The target is a lipoprotein from Chroococcales, an order of cyanobacteria, and the stretch shown may be just one of its domains: MSEESQSQVKENQQLPASVLKAVQNDLSKQTNLPAEEFKLMNATHESWTDGCLGLAKPDEMCSQALIDGWRVVITREKQTWVYRTDTNGRVIRQEN

The binder is an antibody Fv, a VH and a VL domain, and it starts out like this: VH: EVQLVESGGGLVQPGRSLRLSCAASGFTFSDYQMHWVRQVPGKGLEWVSGINAESVGAGYVKSVKGRFTISRDNAKNSLYLQMNSLRAEDTALYYCVKTYDLLKPDDYSESWGQGTLVTVSS VL: DIQMTQSPSTLSASVGDRVTITCRASQSIKINLAWYQQKPGKAPKFLIYKASTLDRGTPSRFSGSGDGTEFSLTISSLQPDDFATYYCLEEAFVPYTFGQGTKVEIK

Residues are counted straight along each chain, not by an antibody numbering scheme. The structures here are models, and every verdict on binding comes from computation, not from an experiment.

The site is mostly loop. One target stretch runs from P58 through M61 to L66 and into a short strand at I67 and D68; another covers D86 to V91, with G51 nearby. VH sits over the first stretch. Its Q33, W47 and N52 pack on M61, the backbone of A58 pairs with the backbones of D59 and M61, and the backbone of Y100 hydrogen-bonds to Q64. VL covers the rest. Q27 reaches D86 and R90, K30 forms a salt bridge with D68, N32 holds the backbone of L66, the backbone of A92 bonds to S63, F93 packs on G51, I67 and V91, and Y96 packs on S63.

Each design below changes the working design, meaning the best one so far. Its mutations are kept only if it is predicted to do better.

### VH Y100L + VL A92F + VL F93I

Does this trio make the binder a better one? No, a far worse one, by prediction, so the working design stays as it was. The model finds no pose it trusts, which leaves no new contacts to read. What was at stake is clearer: the backbone bonds of Y100 to Q64 and A92 to S63, and the packing of F93. Swapping F93 for isoleucine gives up an aromatic ring, which may hurt, but three changes at once leave the blame unassigned.

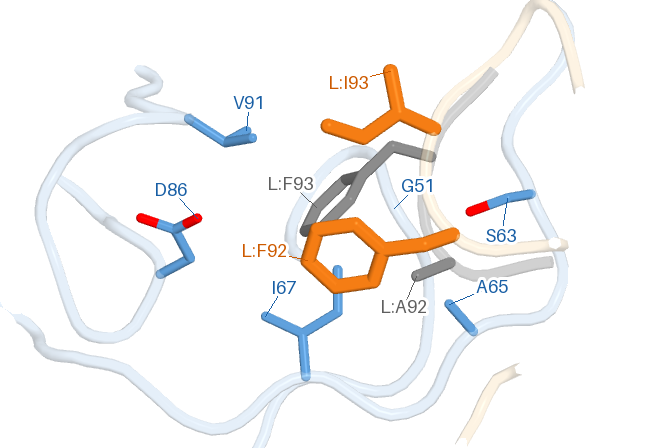
VL A92F and F93I beside target residues G51, S63, A65, I67, D86 and V91, with the old side chains in gray, the new in orange and the target in blue. These views use one predicted model apiece and draw its polar contacts as dashes; only those that persist from model to model count as bonds in the text.

### VH G57R + VH G59F + VL F93W

Can these three be regarded as beneficial for engaging the target? No, they are predicted to be strongly detrimental, and none is kept. Again there is no trustworthy pose. G57 and G59, in CDR-H2, only graze the target around M61, and both become large. Crowding is a fair suspicion, though F93W also enlarges a side chain that was already packed on G51, I67 and V91.

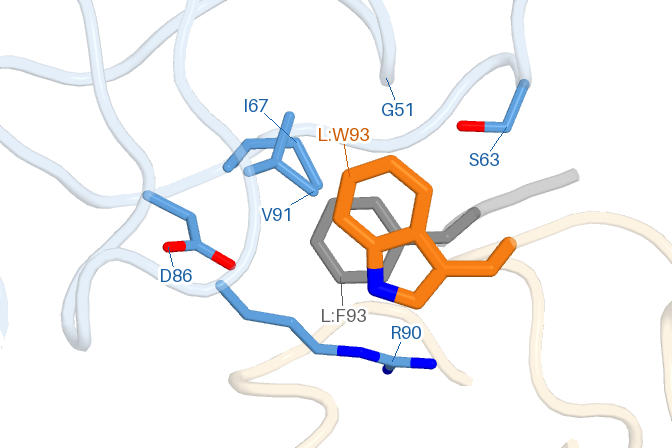
VL F93W with target residues G51, S63, I67, D86, R90 and V91.

### VH D101R + VL Y96L

Is this pair a weaker binder of the target? Not weaker, just equivalent, the prediction says, and the working design stands. In CDR-H3, R101 grazes Q64 just as D101 did. In CDR-L3, L96 only brushes S63, where Y96 packed on it, and F93 loses I67. Against that, VH T99 gains a hydrogen bond to Q64, and L102 packs on A65 and L66. These gains may offset the losses.

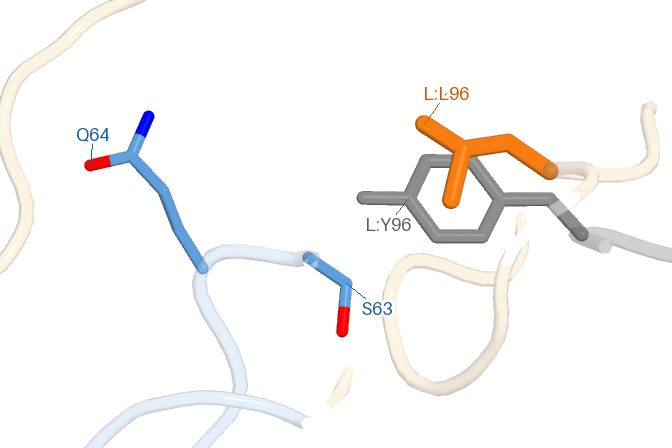
VL Y96L with target residues S63 and Q64.

### VH D101N + VL E91L + VL Y96G

Does this trio improve, impair or maintain binding? It likely impairs it, and by a large margin, so nothing carries over. G96 has no side chain to offer S63, and that packing goes. L91 still only grazes its neighbors, and N101 loses touch with Q64. Further off, A58 drops both backbone bonds, to D59 and M61, and Q27 stops packing on R90. Losing that much anchoring probably outweighs a few new contacts, but the three mutations can't be told apart.

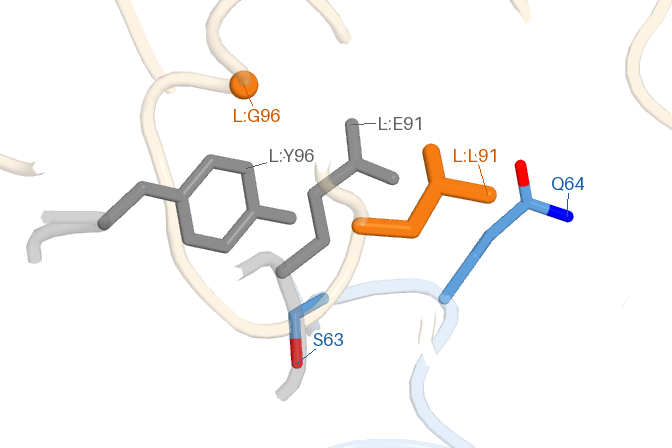
VL E91L and Y96G with target residues S63 and Q64.

### VH T99L + VL Y96W

Next to the working design, is this one a tighter or a looser binder? Much looser, according to the model, and the pair is dropped. L99 brushes Q64 much as T99 did. W96 is the visible change: despite its larger ring, it has no lasting contact with the target, and the packing on S63 is gone. Tryptophan may simply be too big for this spot, though T99L came along with it.

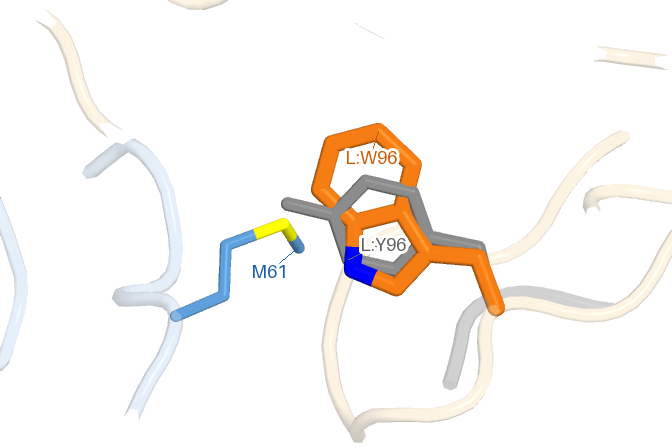
VL Y96W near target residue M61, with the old binder laid onto the new pose.

### VL I29M + VL A92M + VL F93M

Do three methionines in VL make a better binder? The prediction sees no real difference, so they are not adopted. M29 sits away from the target, as I29 did. M92 keeps its backbone bond to S63 and adds packing on I67, while M93 gives up the packing of F93 and only grazes S63. K50 and VH L102 now pack on L66, and A58 loses its bond to M61. One flexible greasy side chain may be partly covering for another.

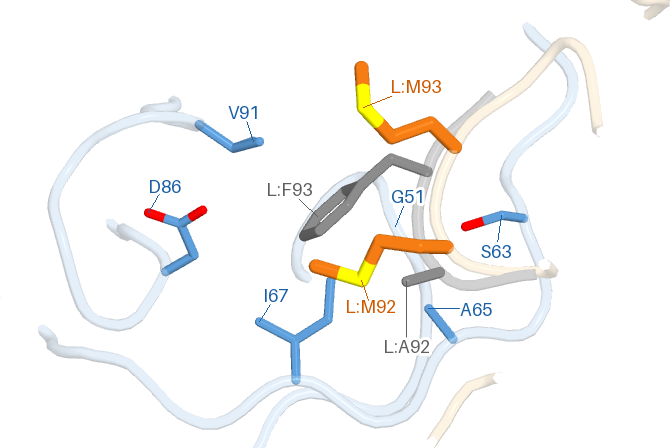
VL A92M and F93M with target residues G51, S63, A65, I67, D86 and V91.

### VL Q27Y + VL E91R

Can this pair be regarded as beneficial? Yes, it is predicted to be, and both mutations join the working design. Y27, in CDR-L1, keeps the hydrogen bond to D86 and the packing on R90, then adds packing on D86 and N88 and a bond to N88's backbone. Its aromatic ring offers more surface than glutamine, a likely help. R91 only grazes the target. VH Q33 and H35 also gain packing, on Q64 and M61, while K50 loses its bond to Q64. The credit stays shared.

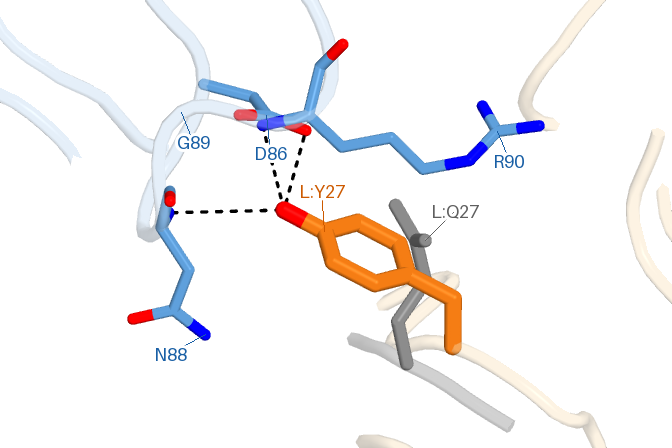
VL Q27Y with target residues D86, N88, G89 and R90.

### VH G57R + VL Y27H + VL A92Y

Would these changes leave a weaker binder of the target? Yes, a far weaker one by prediction, and the working design keeps G57, Y27 and A92. No reliable pose emerges. R57 might have been expected to like the acidic D59 and E60, but opposite charge nearby brings no rescue here. Y27H and A92Y alter two more contact points, so the fault can't be pinned on one.

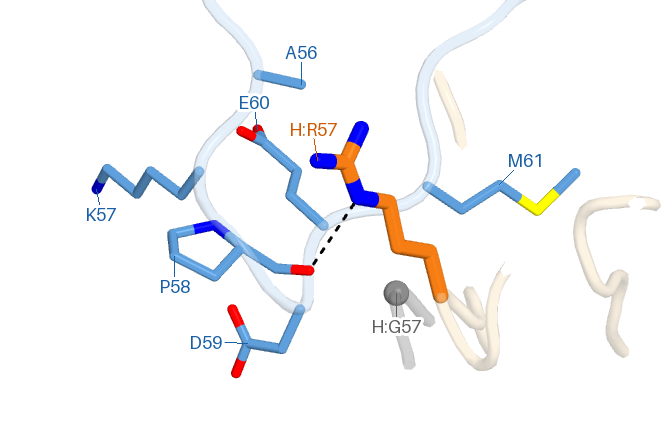
VH G57R with target residues A56, K57, P58, D59, E60 and M61.

### VH G50Q + VH G57A + VH G59N

Estimate the effect of filling in three CDR-H2 glycines: does it improve, impair or maintain binding? It likely impairs it, badly, and the glycines stay. Yet the local contacts look richer. Q50 and A57 pack on M61, and N59 bonds to its backbone. The cost shows next door, where Q33 loses its bond to C62's backbone and its packing on Q64, and H35 loses M61. The added bulk may be crowding out better-placed neighbors.

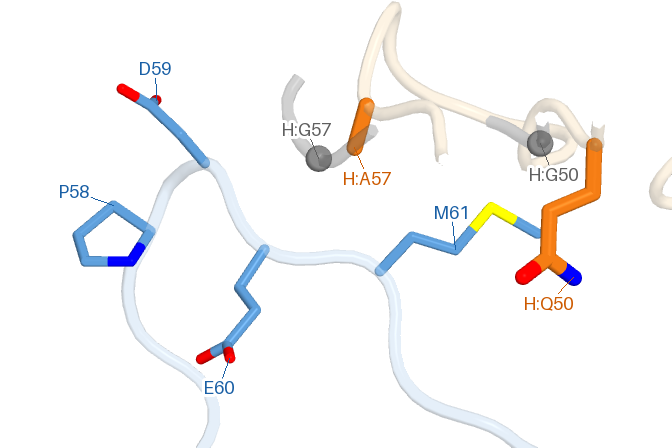
VH G50Q and G57A with target residues P58, D59, E60 and M61.

### VH G57F + VL V94P

Is this design tighter or looser than the working one? Far looser, the model predicts, and it goes no further. There is no dependable pose to inspect. F57 puts a large ring where glycine only skimmed P58 to M61, so lack of room is again a plausible reason. V94, which packs on M61 and S63, became a proline at the same time and may share the blame.

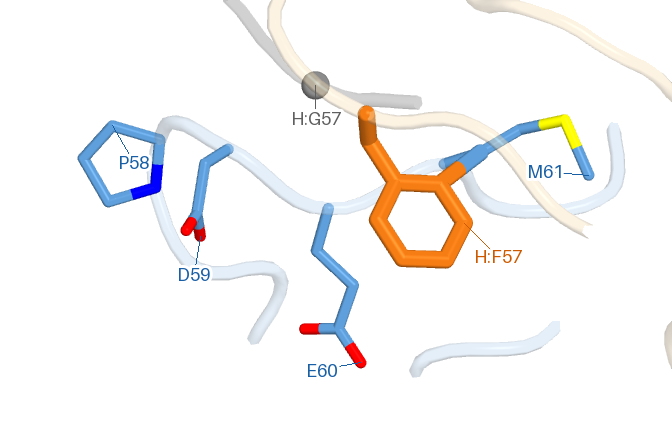
VH G57F with target residues P58, D59, E60 and M61.

### VH Y100G + VH L102D + VL Y27E

Does this trio make the binder a better binder? No, it comes out about the same, and the working design is unchanged. G100 grazes Q64 as Y100 did, and D102 gives up L102's packing there. E27 keeps only the packing on R90, losing its contacts with D86 and N88. New packing by L103 on L66, F93 on G51 and V94 on C62 may make up the difference.

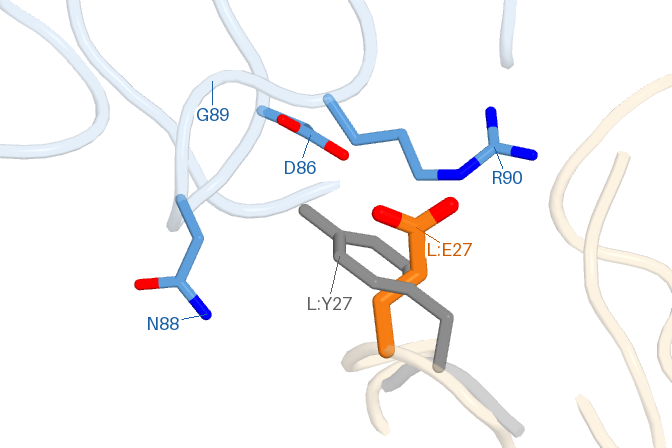
VL Y27E with target residues D86, N88, G89 and R90.

### VH N52R + VL Y27Q

Can this pair be regarded as beneficial for engaging the target? No, it is predicted to be heavily detrimental, and neither mutation is kept. R52 still packs on M61 and bonds to E60's backbone, now to K57's as well. Q27 holds R90 but loses D86 and N88, and H35 no longer packs on M61. The contacts don't really explain so large a drop: E27 also gave up D86 and N88, without a net penalty.

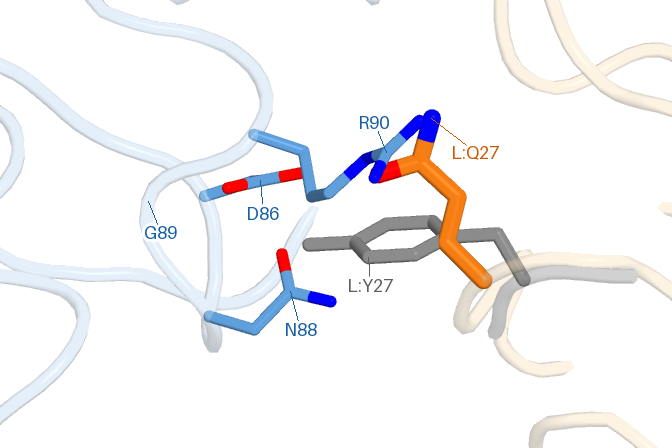
VL Y27Q with target residues D86, N88, G89 and R90.

### VH Q33F + VH S55G + VH T99E

Is this VH trio a weaker binder? Not weaker; stronger, in fact, by prediction, and all three mutations are carried forward. F33 still packs on M61 and Q64, though it loses glutamine's bond to C62's backbone. E99 now hydrogen-bonds to Q64, where T99 only grazed it; a polar partner for a polar residue is a sensible gain. Position 55 touches nothing either way. W47 and N52 lose their contacts, so the improvement is a net one, with no single author.

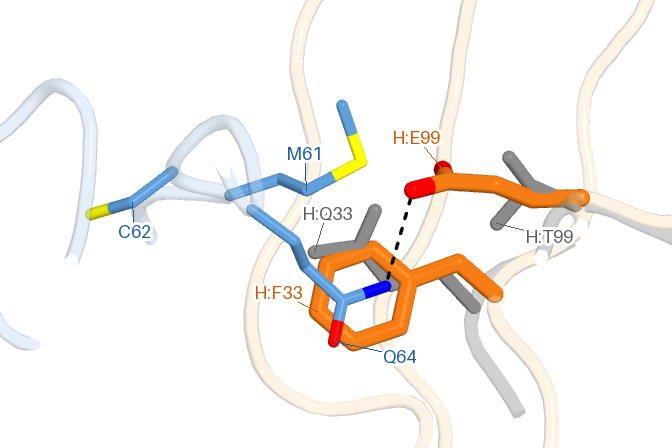
VH Q33F and T99E with target residues M61, C62 and Q64.

### VH G57Y + VH D101E

Improves, impairs or maintains? It likely impairs binding, and severely, so G57 and D101 remain. This time the pose is readable. Y57 packs on D59, E60 and M61, and E101 brushes Q64, while H35 loses its packing on M61. More contact on paper, then, but a much poorer prediction. The tyrosine's size may strain the fit, though the contacts alone don't prove it.

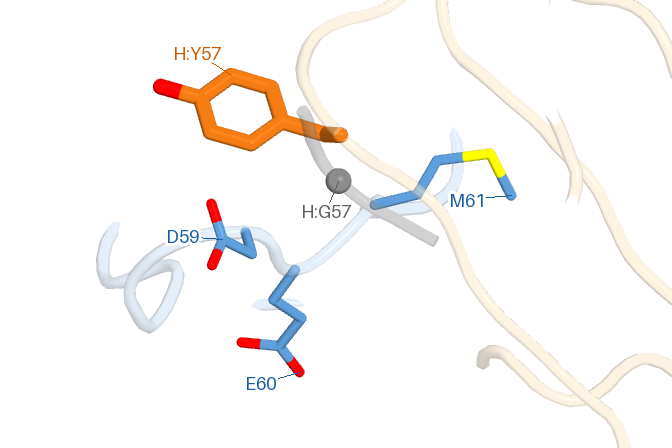
VH G57Y with target residues D59, E60 and M61.

### VH F33N + VH D101N + VL Y27F

Relative to the working design, is this one tighter or looser? Neither; its predicted affinity matches, and the working design holds. N33 still packs on M61 but not on Q64. The backbones of Y100 and L102 pick up bonds to Q64, which may compensate, and V94 loses M61. F27 packs on R90 just as Y27 does in the current working design, so the ring's hydroxyl does no visible work there.

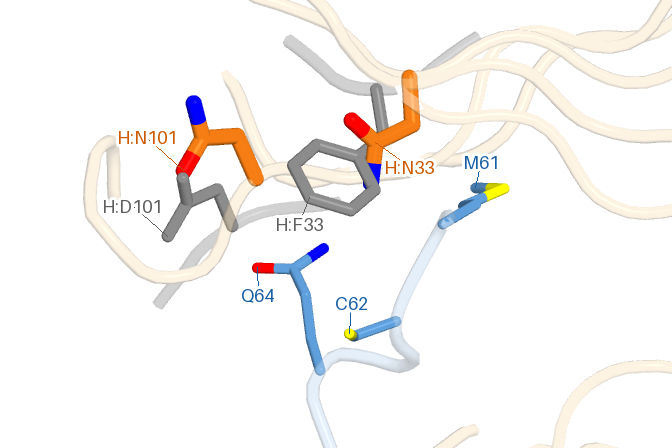
VH F33N and D101N with target residues M61, C62 and Q64.

### VH I51V + VL Y27D

Does this pair make the binder a better one? Yes, it does, according to the prediction, and both mutations enter the working design. V51 grazes M61 as I51 did. D27 changes far more: it forms a salt bridge with R90 and a hydrogen bond to N88, and still packs on R90. Opposite charges plausibly favor that contact, even with the like-charged D86 close by. VL I2 also packs on R90 now, and F93 on D86.

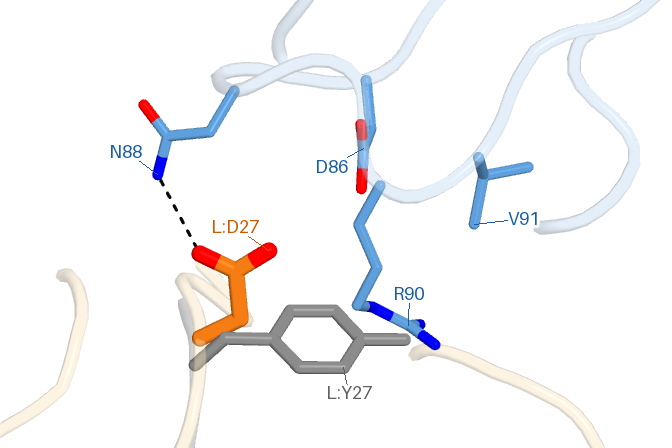
VL Y27D with target residues D86, N88, R90 and V91.

### VH F33I + VH G57I

Can these two isoleucines be regarded as beneficial? No, they are predicted to be strongly detrimental, and the working design keeps F33 and G57. The model offers no pose worth reading. I33 gives up the ring that packed on M61 and Q64, and I57 puts a branched side chain in place of glycine. Either could be at fault.

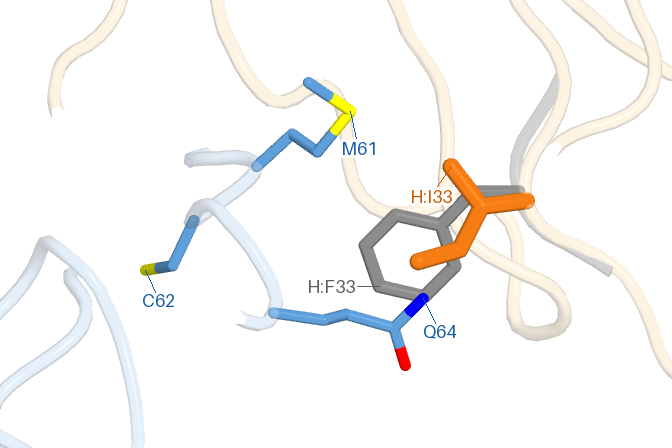
VH F33I with target residues M61, C62 and Q64, the variant laid onto the earlier design's pose.

### The final design

The best design overall is therefore the one that brought in I51V and Y27D. It carries VH Q33F, I51V, S55G and T99E, plus VL Q27D and E91R, and is predicted to bind far better than the start, with a confidently modelled interface: VH: EVQLVESGGGLVQPGRSLRLSCAASGFTFSDYFMHWVRQVPGKGLEWVSGVNAEGVGAGYVKSVKGRFTISRDNAKNSLYLQMNSLRAEDTALYYCVKEYDLLKPDDYSESWGQGTLVTVSS VL: DIQMTQSPSTLSASVGDRVTITCRASDSIKINLAWYQQKPGKAPKFLIYKASTLDRGTPSRFSGSGDGTEFSLTISSLQPDDFATYYCLERAFVPYTFGQGTKVEIK

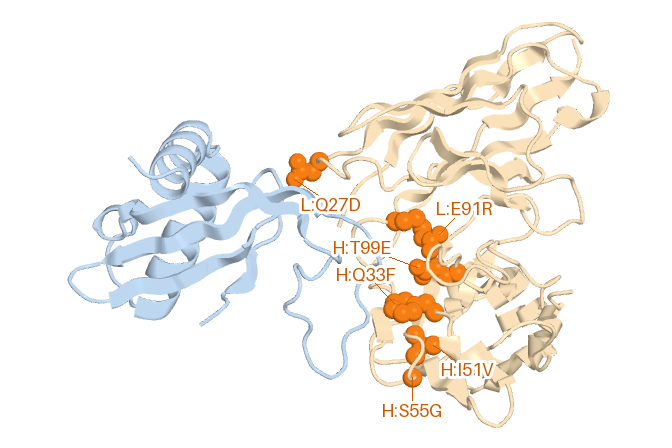
The whole final complex, target in pale blue and binder in pale orange, with the side chains that differ from the start shown as orange spheres.

### What this target wants from a binder

The predictions favor a VH that settles around M61 without crowding it. Position 33 accepts glutamine, phenylalanine or asparagine, all of which pack on M61; phenylalanine is in the best design. Position 57 is best left as glycine. Arginine, alanine, phenylalanine, tyrosine and isoleucine all came out far worse, always with other mutations alongside, so the pattern is strong but not isolated. At position 99, a glutamate that can bond to Q64 looks useful.

On VL, position 27 faces D86, N88 and R90. Aspartate, with its salt bridge to R90, is in the best design, but glutamate only matched a tyrosine there, so negative charge alone is no guarantee. Position 93 seems to want a phenylalanine; methionine held level in company, while designs with isoleucine or tryptophan fell far behind. A small residue at 92 keeps its backbone bond to S63, and methionine is tolerated, but designs with a large ring there did badly. At 96, tyrosine packs on S63 and leucine can pass, whereas designs with glycine or tryptophan lost that contact and ranked far lower. K30 and N32 were never changed, and their contacts with D68 and L66 last to the end, so they are sensible to keep.

The broader lesson is that more contact is not the same as a better predicted binder. Around M61, several designs gained local contacts and still fell well behind.